Engineer: The target is a DUF2384 domain-containing protein from Nocardioidaceae: MPVNELAELLRPFWSEEKVCRELALAEHELRDLEAHDDILALPTSDPTPVNIYPVEQFERADGRVRVRPALQAVFRELRATDRWTVAIAALRTAAPELDDRTPLDAARDGVAPERLAAYARRLAAEWR

The starting binder is a nanobody: QVQLVESGGGLAKPGGSLRLSCVATGTTIRGNDLGWYRQAPGKDRELVAEIKSSGRTNYADSVKGRFTISRDDAKNAVYLQMSDLKSEDTAVYYCNILRITLSRNGPLALNYWGQGTRVTVSS

Co-folded model of the target and the binder:
């Protein structure tokens, strides 16, 4: 699928500036999250790409915004996979082994990060 | 085989109400996005309402505040409650399941459609 069609499936997004404000991050702290695959950043197709951030990866807990820990487990296991494909896998693709839920919905239901990591490892193995 | 069967259409007066139902067989609706589209004579099919697997809803501007989409994953069904009906709501209404799958060539969107149910609003 073209990137613009994937973007329609993944709306809404935050800009880097919005992420930094909402998560109370300095720019270098956001870069650290990206380097460790602790946040899902999607490069735009512009000639000078910028990152956009699917909002559904974030949760509000006790007045704070953070990346959902269970989804971080998925992002790390899929570090070798194209970031747009990871976004669709984590946010939009239901799986029978997650009781017909997406990883996002499973995370919302309190499924342990380790179970989602195991699922992500099986996906990575199937894509080899 | 995936099949979607719509029901609940018919004739209504302006200001009236109808409830459309769509029951899926051959797949679960859980984890998939669901939608209602409509096509009036001589016009393109347009999105009326959608409900994502998360439960988040989106509505066409022309129906906001009058229509409500809902899902019942246990009954494998999606509904459209239509209130304050207007003549411009006259159309064939189609149920849609959007299933996102992962292939070796990346993500694929699979759309399943029902055969439609006719809604006529006339004085």
């Amino acid at each position: 699928m073209p990137v613009n069609e994937l973007a329609e499936l993944l709306r809404p997004f935050w800009s880097e500036e919005k992420v930094c404000r909402e998560l109370a991050l300095a720019e270098h702290e956001l870069r650290d999250l990206e380097a460790h695959d602790d946040i899902l950043a999607l490069p735009t197709s512009d000639p000078t790409p910028v990152n956009i951030y699917p909002v559904e990866q974030f949760e509000r807990a006790d007045g704070r915004v953070r990346v959902r820990p269970a989804l971080q487990a998925v992002f790390r296991e899929l570090r070798a996979t194209d970031r747009w494909t990871v976004a669709i896998a984590a946010l939009r693709t239901a799986a029978p082994e997650l009781d017909d839920r997406t990883p996002l919905d499973a995370a919302r239901d309190g499924v342990a990060p380790e179970r989602l990591a195991a699922y992500a490892r099986r996906l990575a193995a199937e894509w080899r | 085989q995936v099949q979607l069967v719509e029901s609940g259409g018919g004739l209504a007066k302006p200001g009236g109400s109808l409830r459309l139902s769509c029951v899926a067989t051959g797949t679960t609706i859980r984890g998939n996005d669901l939608g209602w589209y409509r096509q009036a004579p001589g016009k393109d099919r347009e999105l009326v309402a959608e409900i994502k697997s998360s439960g988040r809803t989106n509505y066409a501007d022309s129906v906001k505040g009058r229509f409500t989409i809902s899902r019942d994953d246990a009954k494998n069904a999606v509904y459209l409650q239509m209130s304050d009906l207007k003549s411009e709501d006259t159309a064939v209404y189609y149920c849609n399941i959007l299933r996102i799958t992962l292939s070796r060539n990346g993500p694929l969107a699979l759309n399943y459609w029902g055969q439609g149910t006719r809604v006529t609003v006339s004085s």

What does the site look like?

Analyst: All structures and outcomes here are computed predictions, not measurements. Numbering is sequential along each chain, with no antibody scheme. The site is mostly helical. In the binder's CDR3 loop, Ile100 rests against target Leu9 and Arg92, Leu102 against target Ala89, Thr93 and Trp127, and Pro107 against target Leu6, Thr85 and Ile88. Binder Asp33 forms a salt bridge with target Arg92, and binder Ser53 hydrogen-bonds to target Asp105. Positive charges also meet: binder Arg30 lies near target Arg101, and binder Lys52 near target Arg92.

Engineer: Call the best design so far the parent. Is the p.Arg30Ser/p.Ile100Phe candidate a stronger binder than the start?

Analyst: No, it is predicted to be far weaker. Serine removes the like charge beside target Arg101 but also the long side chain packed there, while phenylalanine adds bulk by target Leu9 and Arg92. No reliable pose emerges, so the cause is unclear.

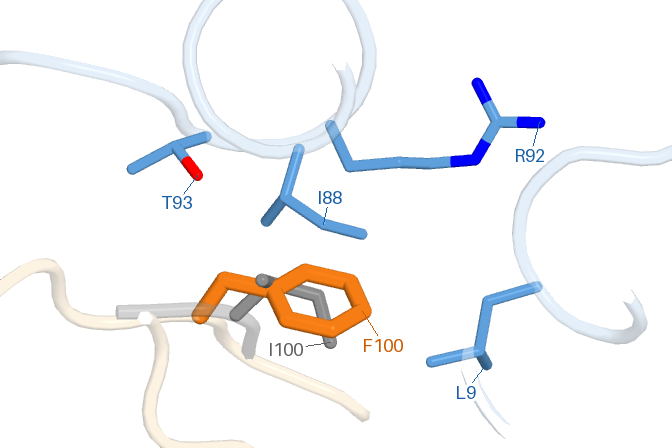
The p.Ile100Phe site, with the old side chain gray, the new one orange, and target Leu9, Ile88, Arg92 and Thr93 blue. These views use one predicted model apiece and draw its polar contacts as dashes; the discussion ignores those that don't recur across predictions.

Engineer: Does p.Ser53Asn/p.Ser54Thr/p.Leu98Ala strengthen the binder's hold?

Analyst: No, predicted binding gets much weaker. In the parent, Ser53 bonds to target Asp105, while Ser54 and Leu98 only graze the target. Disturbing that bond may matter, but the candidate cannot be placed with confidence.

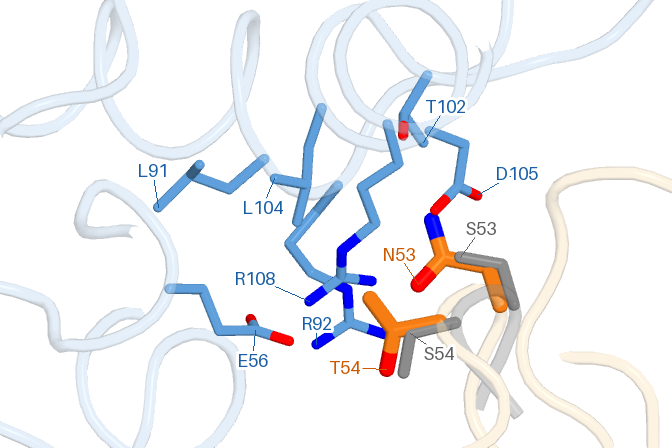
Mutations p.Ser53Asn/p.Ser54Thr, laid onto the parent's pose near target Arg92, Asp105 and Arg108.

Engineer: How do you rate p.Asp33Ile/p.Pro107Val/p.Leu108Ser?

Analyst: Beneficial, by prediction, so it becomes the parent. Binder Ile33 gives up the salt bridge and just brushes target Leu9 and Arg92. Binder Val107 keeps target Leu6 and Ile88 and trades Thr85 for Met1, while position 108 stays marginal. Binder Ser54 gains a hydrogen bond to target Glu56. Valine plausibly suits its hydrophobic patch, though no mutation is isolated.

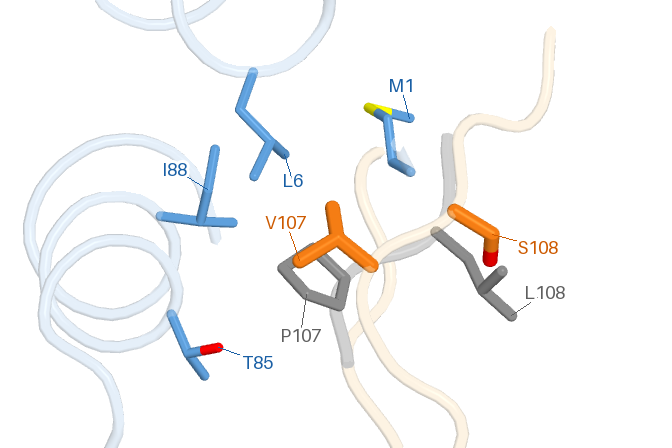
Mutations p.Pro107Val/p.Leu108Ser with target Met1, Leu6, Thr85 and Ile88.

Engineer: Consider p.Gly31Asp/p.Lys52Tyr/p.Leu98His. Does it raise, lower or preserve binding?

Analyst: It lowers predicted binding sharply, leaving no trustworthy pose. Binder Gly31 lies by target Asp100 and Asp105, which could repel an aspartate. The rings introduced near target Arg92 and Leu9 might also fit poorly.

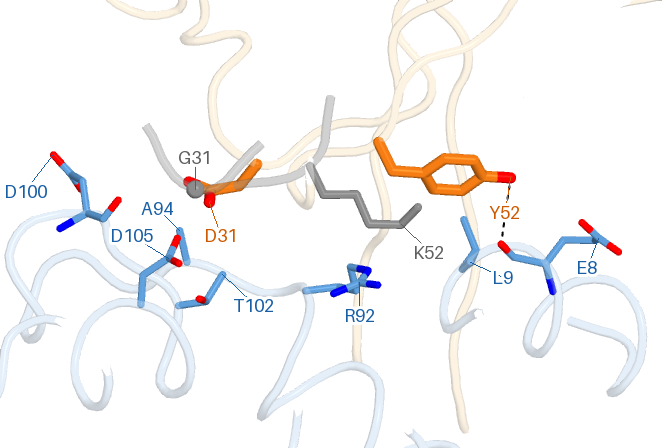
Mutations p.Gly31Asp/p.Lys52Tyr with target Leu9, Arg92, Asp100 and Asp105.

Engineer: Is p.Lys52Asn/p.Arg56Tyr a stronger binder than the parent?

Analyst: Yes, far stronger as modelled, and it is the new parent. Binder Lys52 sits near target Arg11 and Arg92, whereas neutral Asn52 hydrogen-bonds to the Arg11 backbone. Binder Tyr56 keeps the contact with target Pro12 and adds Glu56. Binder Arg30 leaves target Arg101 for a salt bridge with Asp105, and binder Ile33 settles against target Leu9. Relief of charge repulsion probably contributes, but the two mutations share the credit.

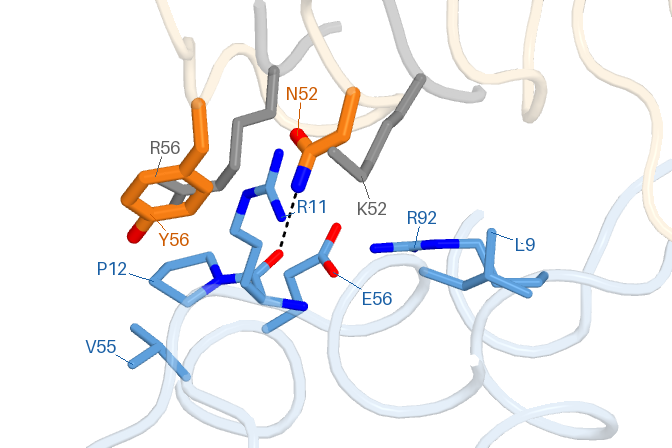
Mutations p.Lys52Asn/p.Arg56Tyr with target Arg11, Pro12, Glu56 and Arg92.

Engineer: Does p.Arg30Gly/p.Asn52Phe/p.Arg99Gly tighten the hold?

Analyst: No, computed binding gets much weaker. Binder Gly30 loses the salt bridges to target Asp105 and Asp109, and binder Phe52 leans on target Arg11 without the backbone bond. Position 99 has no lasting contact either way. The lost polar interactions are a likely cause.

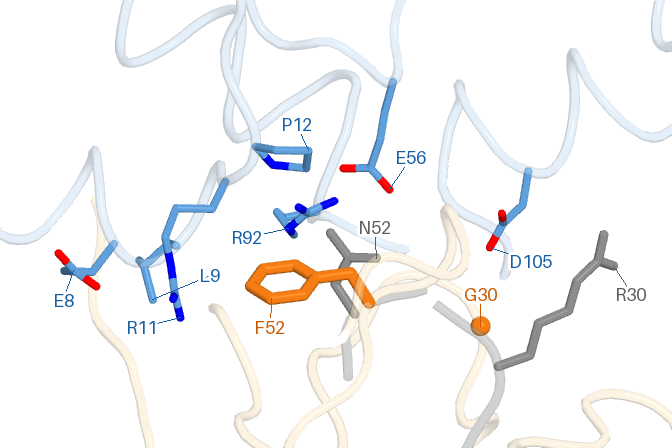
Mutations p.Arg30Gly/p.Asn52Phe with target Arg11, Arg92 and Asp105.

Engineer: Rate p.Ser54Arg/p.Leu98Trp as a modification.

Analyst: Very harmful, the prediction says, with no dependable pose. The parent's Ser54 hydrogen-bonds to target Glu56 and Arg108, so arginine could crowd that spot and repel Arg108. Tryptophan also adds considerable bulk near target Leu9.

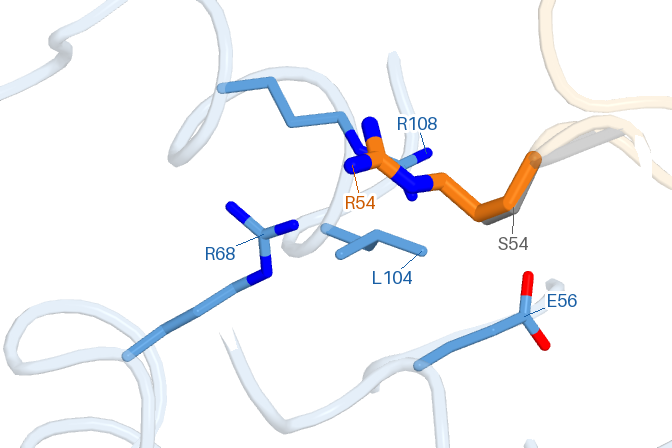
Mutation p.Ser54Arg, laid onto the parent's pose near target Glu56, Arg68, Leu104 and Arg108.

Engineer: Does p.Gly31Tyr/p.Ser53Thr/p.Leu98Ile raise, lower or preserve binding?

Analyst: It greatly lowers expected binding. All three parent residues touch the target only lightly, Gly31 and Ser53 near target Arg92. There may be little room for larger side chains there, but without a credible pose that is a guess.

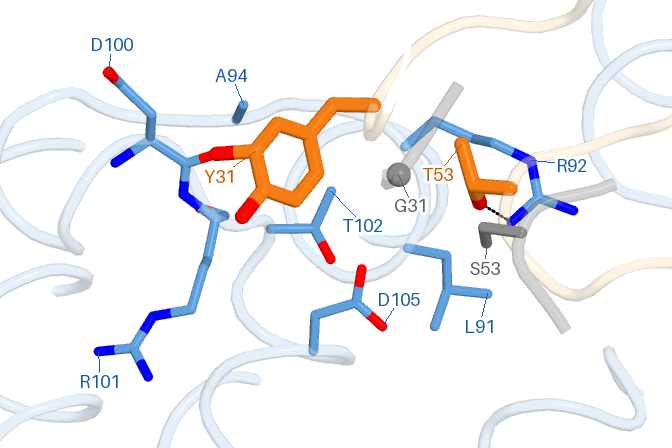
Mutations p.Gly31Tyr/p.Ser53Thr with target Leu91, Arg92, Thr102 and Asp105.

Engineer: Is the p.Ile33Thr/p.Val107Leu candidate stronger than the parent?

Analyst: No, it is predicted to be far weaker. Binder Thr33 only skims target Leu9, and binder Leu107 keeps target Leu6 and Ile88 but loses Met1. The pose shifts. Despite new hydrogen bonds, binder Glu50 loses its salt bridge to target Arg11, and binder Ser54 its bonds to target Glu56 and Arg108. The hydrophobic contacts may keep the polar ones aligned.

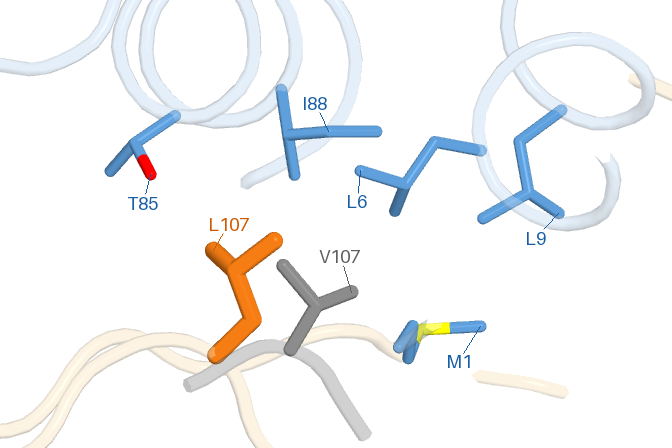
Mutation p.Val107Leu with target Met1, Leu6, Leu9 and Ile88.

Engineer: Does p.Arg30Ile/p.Ser53Thr/p.Ile100Tyr strengthen binding?

Analyst: No, modelled binding gets much weaker, and the placement is uncertain. Isoleucine cannot replace binder Arg30's salt bridges, and tyrosine may fit poorly against target Leu9 and Arg92.

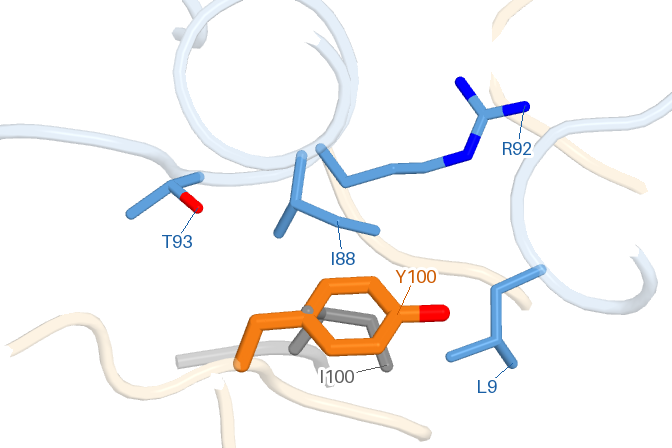
Mutation p.Ile100Tyr with target Leu9, Ile88, Arg92 and Thr93.

Engineer: How does p.Asn52Lys/p.Ser54Gly rate?

Analyst: Very harmful to predicted binding. Binder Lys52 again sits by positive target Arg92, without the bond to the Arg11 backbone. Binder Gly54 bonds to target Glu56 through its backbone but loses Arg108. The salt bridges from binder Arg30 to target Asp105 and binder Glu50 to target Arg11 also go. This fits the idea that positive charge at 52 is unwelcome.

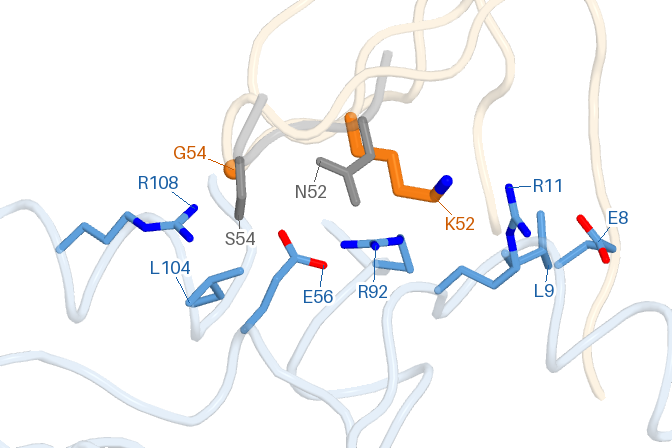
Mutations p.Asn52Lys/p.Ser54Gly with target Arg11, Glu56, Arg92 and Arg108.

Engineer: Consider p.Leu98Tyr/p.Ile100Gln. Which way does binding go?

Analyst: Far down, in the prediction. Binder Tyr98 now presses on target Leu9, and binder Gln100 still meets target Leu9 and Arg92, but binder Val107 loses target Leu6. A polar amide may suit that surface poorly, though these modest contact changes hardly explain so large a drop.

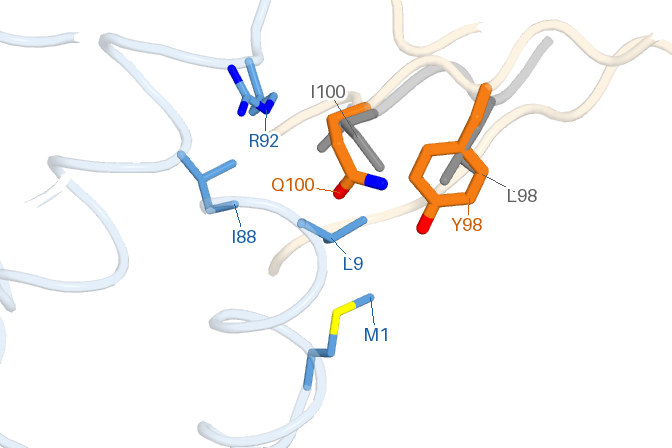
Mutations p.Leu98Tyr/p.Ile100Gln with target Met1, Leu9, Ile88 and Arg92.

Engineer: Is p.Asn52Asp/p.Tyr56Trp/p.Leu102Tyr a stronger binder?

Analyst: No, far weaker as computed, with no convincing pose. Aspartate lacks the amide of binder Asn52, which bonds to target Arg11. Larger side chains may also disturb position 56 against target Pro12 and Glu56, and position 102 against target Thr85, Ala89 and Trp127.

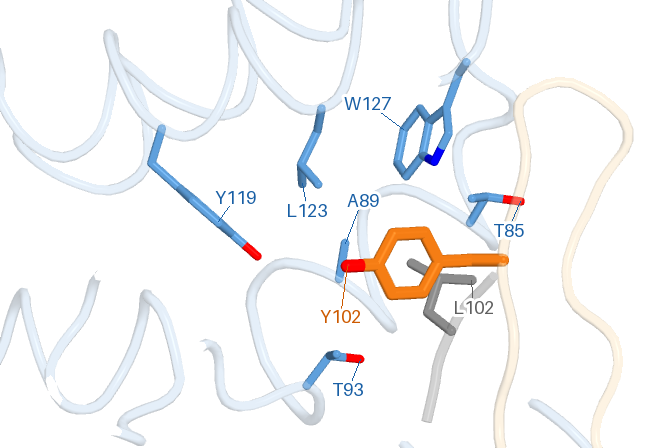
Mutation p.Leu102Tyr with target Thr85, Ala89, Thr93 and Trp127.

Engineer: Does p.Ser53Thr/p.Tyr56Arg improve the grip?

Analyst: No, predicted binding gets much weaker. The binder shifts, with position 56 leaving target Pro12 and Glu56 to pair with Asp105, beside positive Arg108. Binder Thr53 bonds to the backbone of target Asp100, but binder Arg30 loses both salt bridges. The new contacts apparently do not compensate.

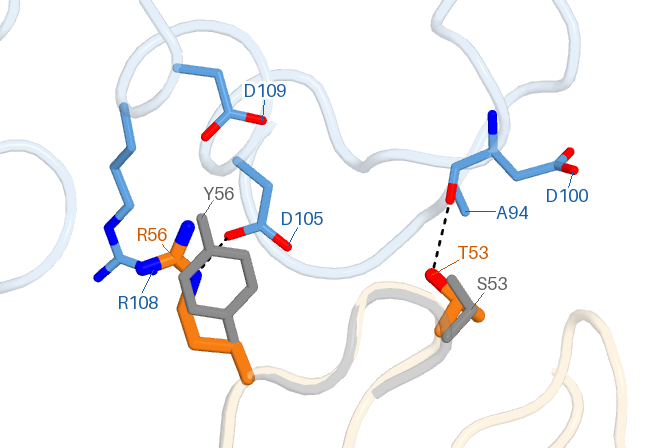
Mutations p.Ser53Thr/p.Tyr56Arg, with the parent laid onto the new pose, near target Asp100, Asp105 and Arg108.

Engineer: Rate p.Arg30Ala/p.Asn58Met/p.Ile100Val.

Analyst: Harmful in the prediction, though less so than the earlier losses. Binder Met58 keeps asparagine's contact with target Arg11, and binder Val100 keeps target Leu9 and Arg92 while adding Ile88. Binder Ala30 has no stable contact, so the missing salt bridges are the likeliest cost.

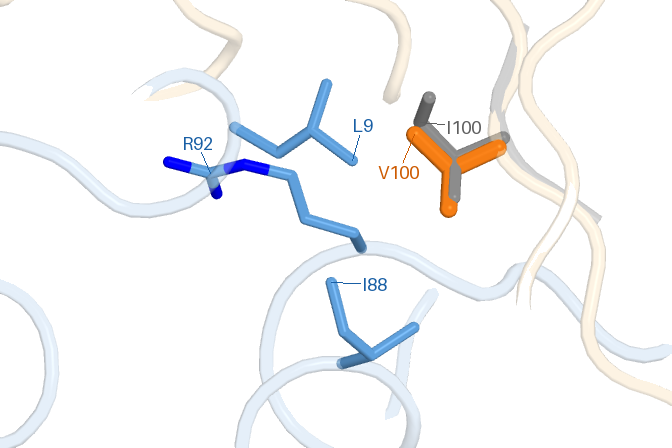
Mutation p.Ile100Val with target Leu9, Ile88 and Arg92.

Engineer: Does p.Asn52Asp/p.Tyr56Met/p.Arg104Leu raise, lower or preserve binding?

Analyst: It lowers modelled binding steeply. Binder Asp52 trades its bond to target Arg11 for a salt bridge with Arg92, but lies near negative Glu56. Binder Met56 keeps only target Pro12. Binder Leu104 rests on target Trp127, giving up arginine's bonds to the backbone of target Glu126 and Arg128. Binder Arg30's salt bridges vanish too, so several losses may add up.

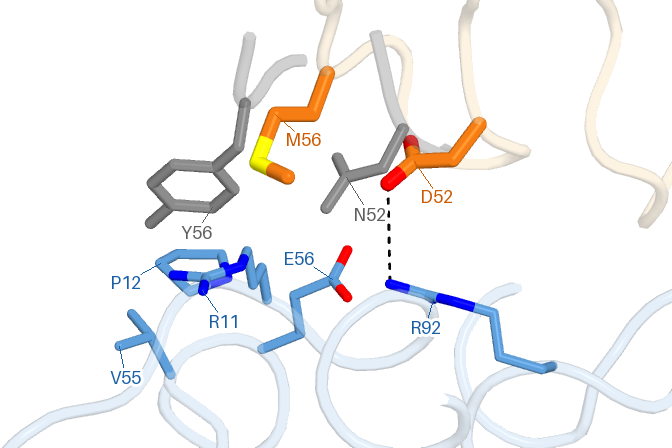
Mutations p.Asn52Asp/p.Tyr56Met with target Arg11, Pro12, Glu56 and Arg92.

Engineer: Is p.Asn52Phe/p.Ser53Pro/p.Ile100Phe stronger than the parent?

Analyst: No, it is expected to be far weaker. Packing grows: binder Phe52 meets target Glu8, Leu9 and Arg11, binder Pro53 meets target Arg92, and binder Phe100 adds target Ile88 and Thr93. But the parent's polar links from Glu50, Asn52 and Ser54 disappear, and extra packing seems a poor substitute.

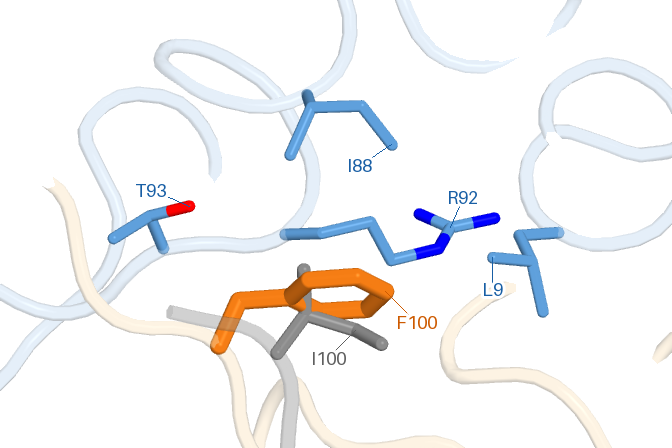
Mutation p.Ile100Phe with target Leu9, Ile88, Arg92 and Thr93.

Engineer: Does p.Ser53Lys/p.Leu102Glu/p.Val107Ile strengthen the hold?

Analyst: No, computed binding gets much weaker, and no pose is reliable. Binder Lys53 would bring positive charge near target Arg92 and Arg108, and binder Glu102 a carboxylate against target Ala89 and Trp127. Either could hurt, as could the extra bulk at 107.

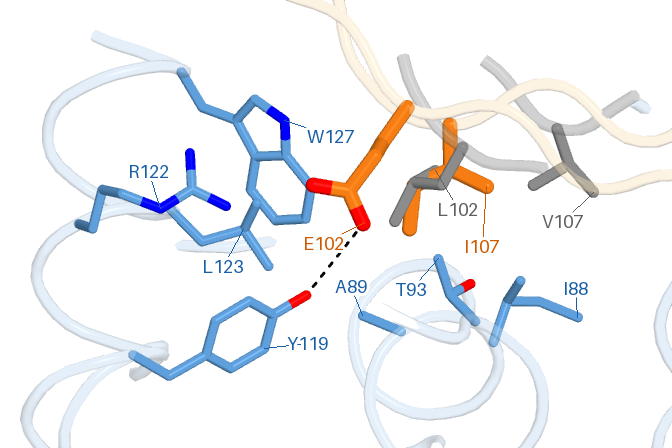
Mutations p.Leu102Glu/p.Val107Ile with target Ile88, Ala89, Thr93 and Trp127.

Engineer: Which design is best overall?

Analyst: The one carrying p.Asp33Ile/p.Lys52Asn/p.Arg56Tyr/p.Pro107Val/p.Leu108Ser, predicted to bind far better than the start, with a confidently modelled interface: QVQLVESGGGLAKPGGSLRLSCVATGTTIRGNILGWYRQAPGKDRELVAEINSSGYTNYADSVKGRFTISRDDAKNAVYLQMSDLKSEDTAVYYCNILRITLSRNGVSALNYWGQGTRVTVSS

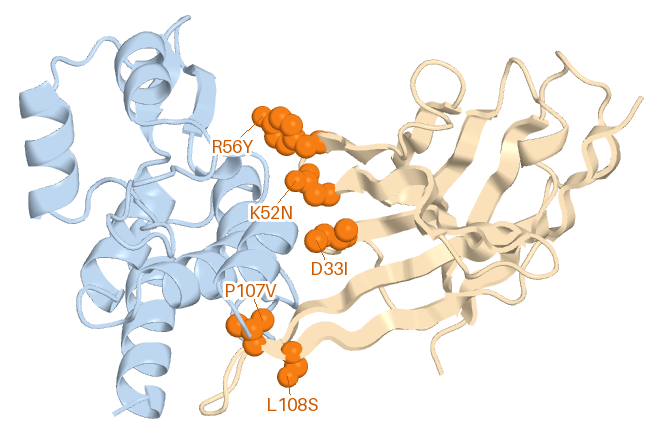
The whole final complex, with the target pale blue, the binder pale orange, and side chains that differ from the start as orange spheres.

Engineer: What does this target want from a binder?

Analyst: The predictions favor moderately sized aliphatic side chains on its hydrophobic surface: binder Ile33 and Ile100 on target Leu9, binder Leu102 on target Ala89 and Trp127, and binder Val107 on target Met1, Leu6 and Ile88.

Alongside, they favor a polar network. Binder Glu50, neutral Asn52 and Asn58 surround target Arg11. The binder's small Ser54 bonds to target Glu56 and Arg108, and its aromatic Tyr56 covers target Pro12. Binder Arg30 pairs with target Asp105 and Asp109, while binder Arg104 bonds to the backbone of target Glu126 and Arg128.

They disfavor removing binder Arg30, charged or aromatic residues at 52, larger residues at 31 and 53, and aromatic or polar ones at 100 and 102. Because every candidate combines mutations, each of these preferences is an inference. Overall, they favor adding packing only where the salt bridges and hydrogen bonds survive.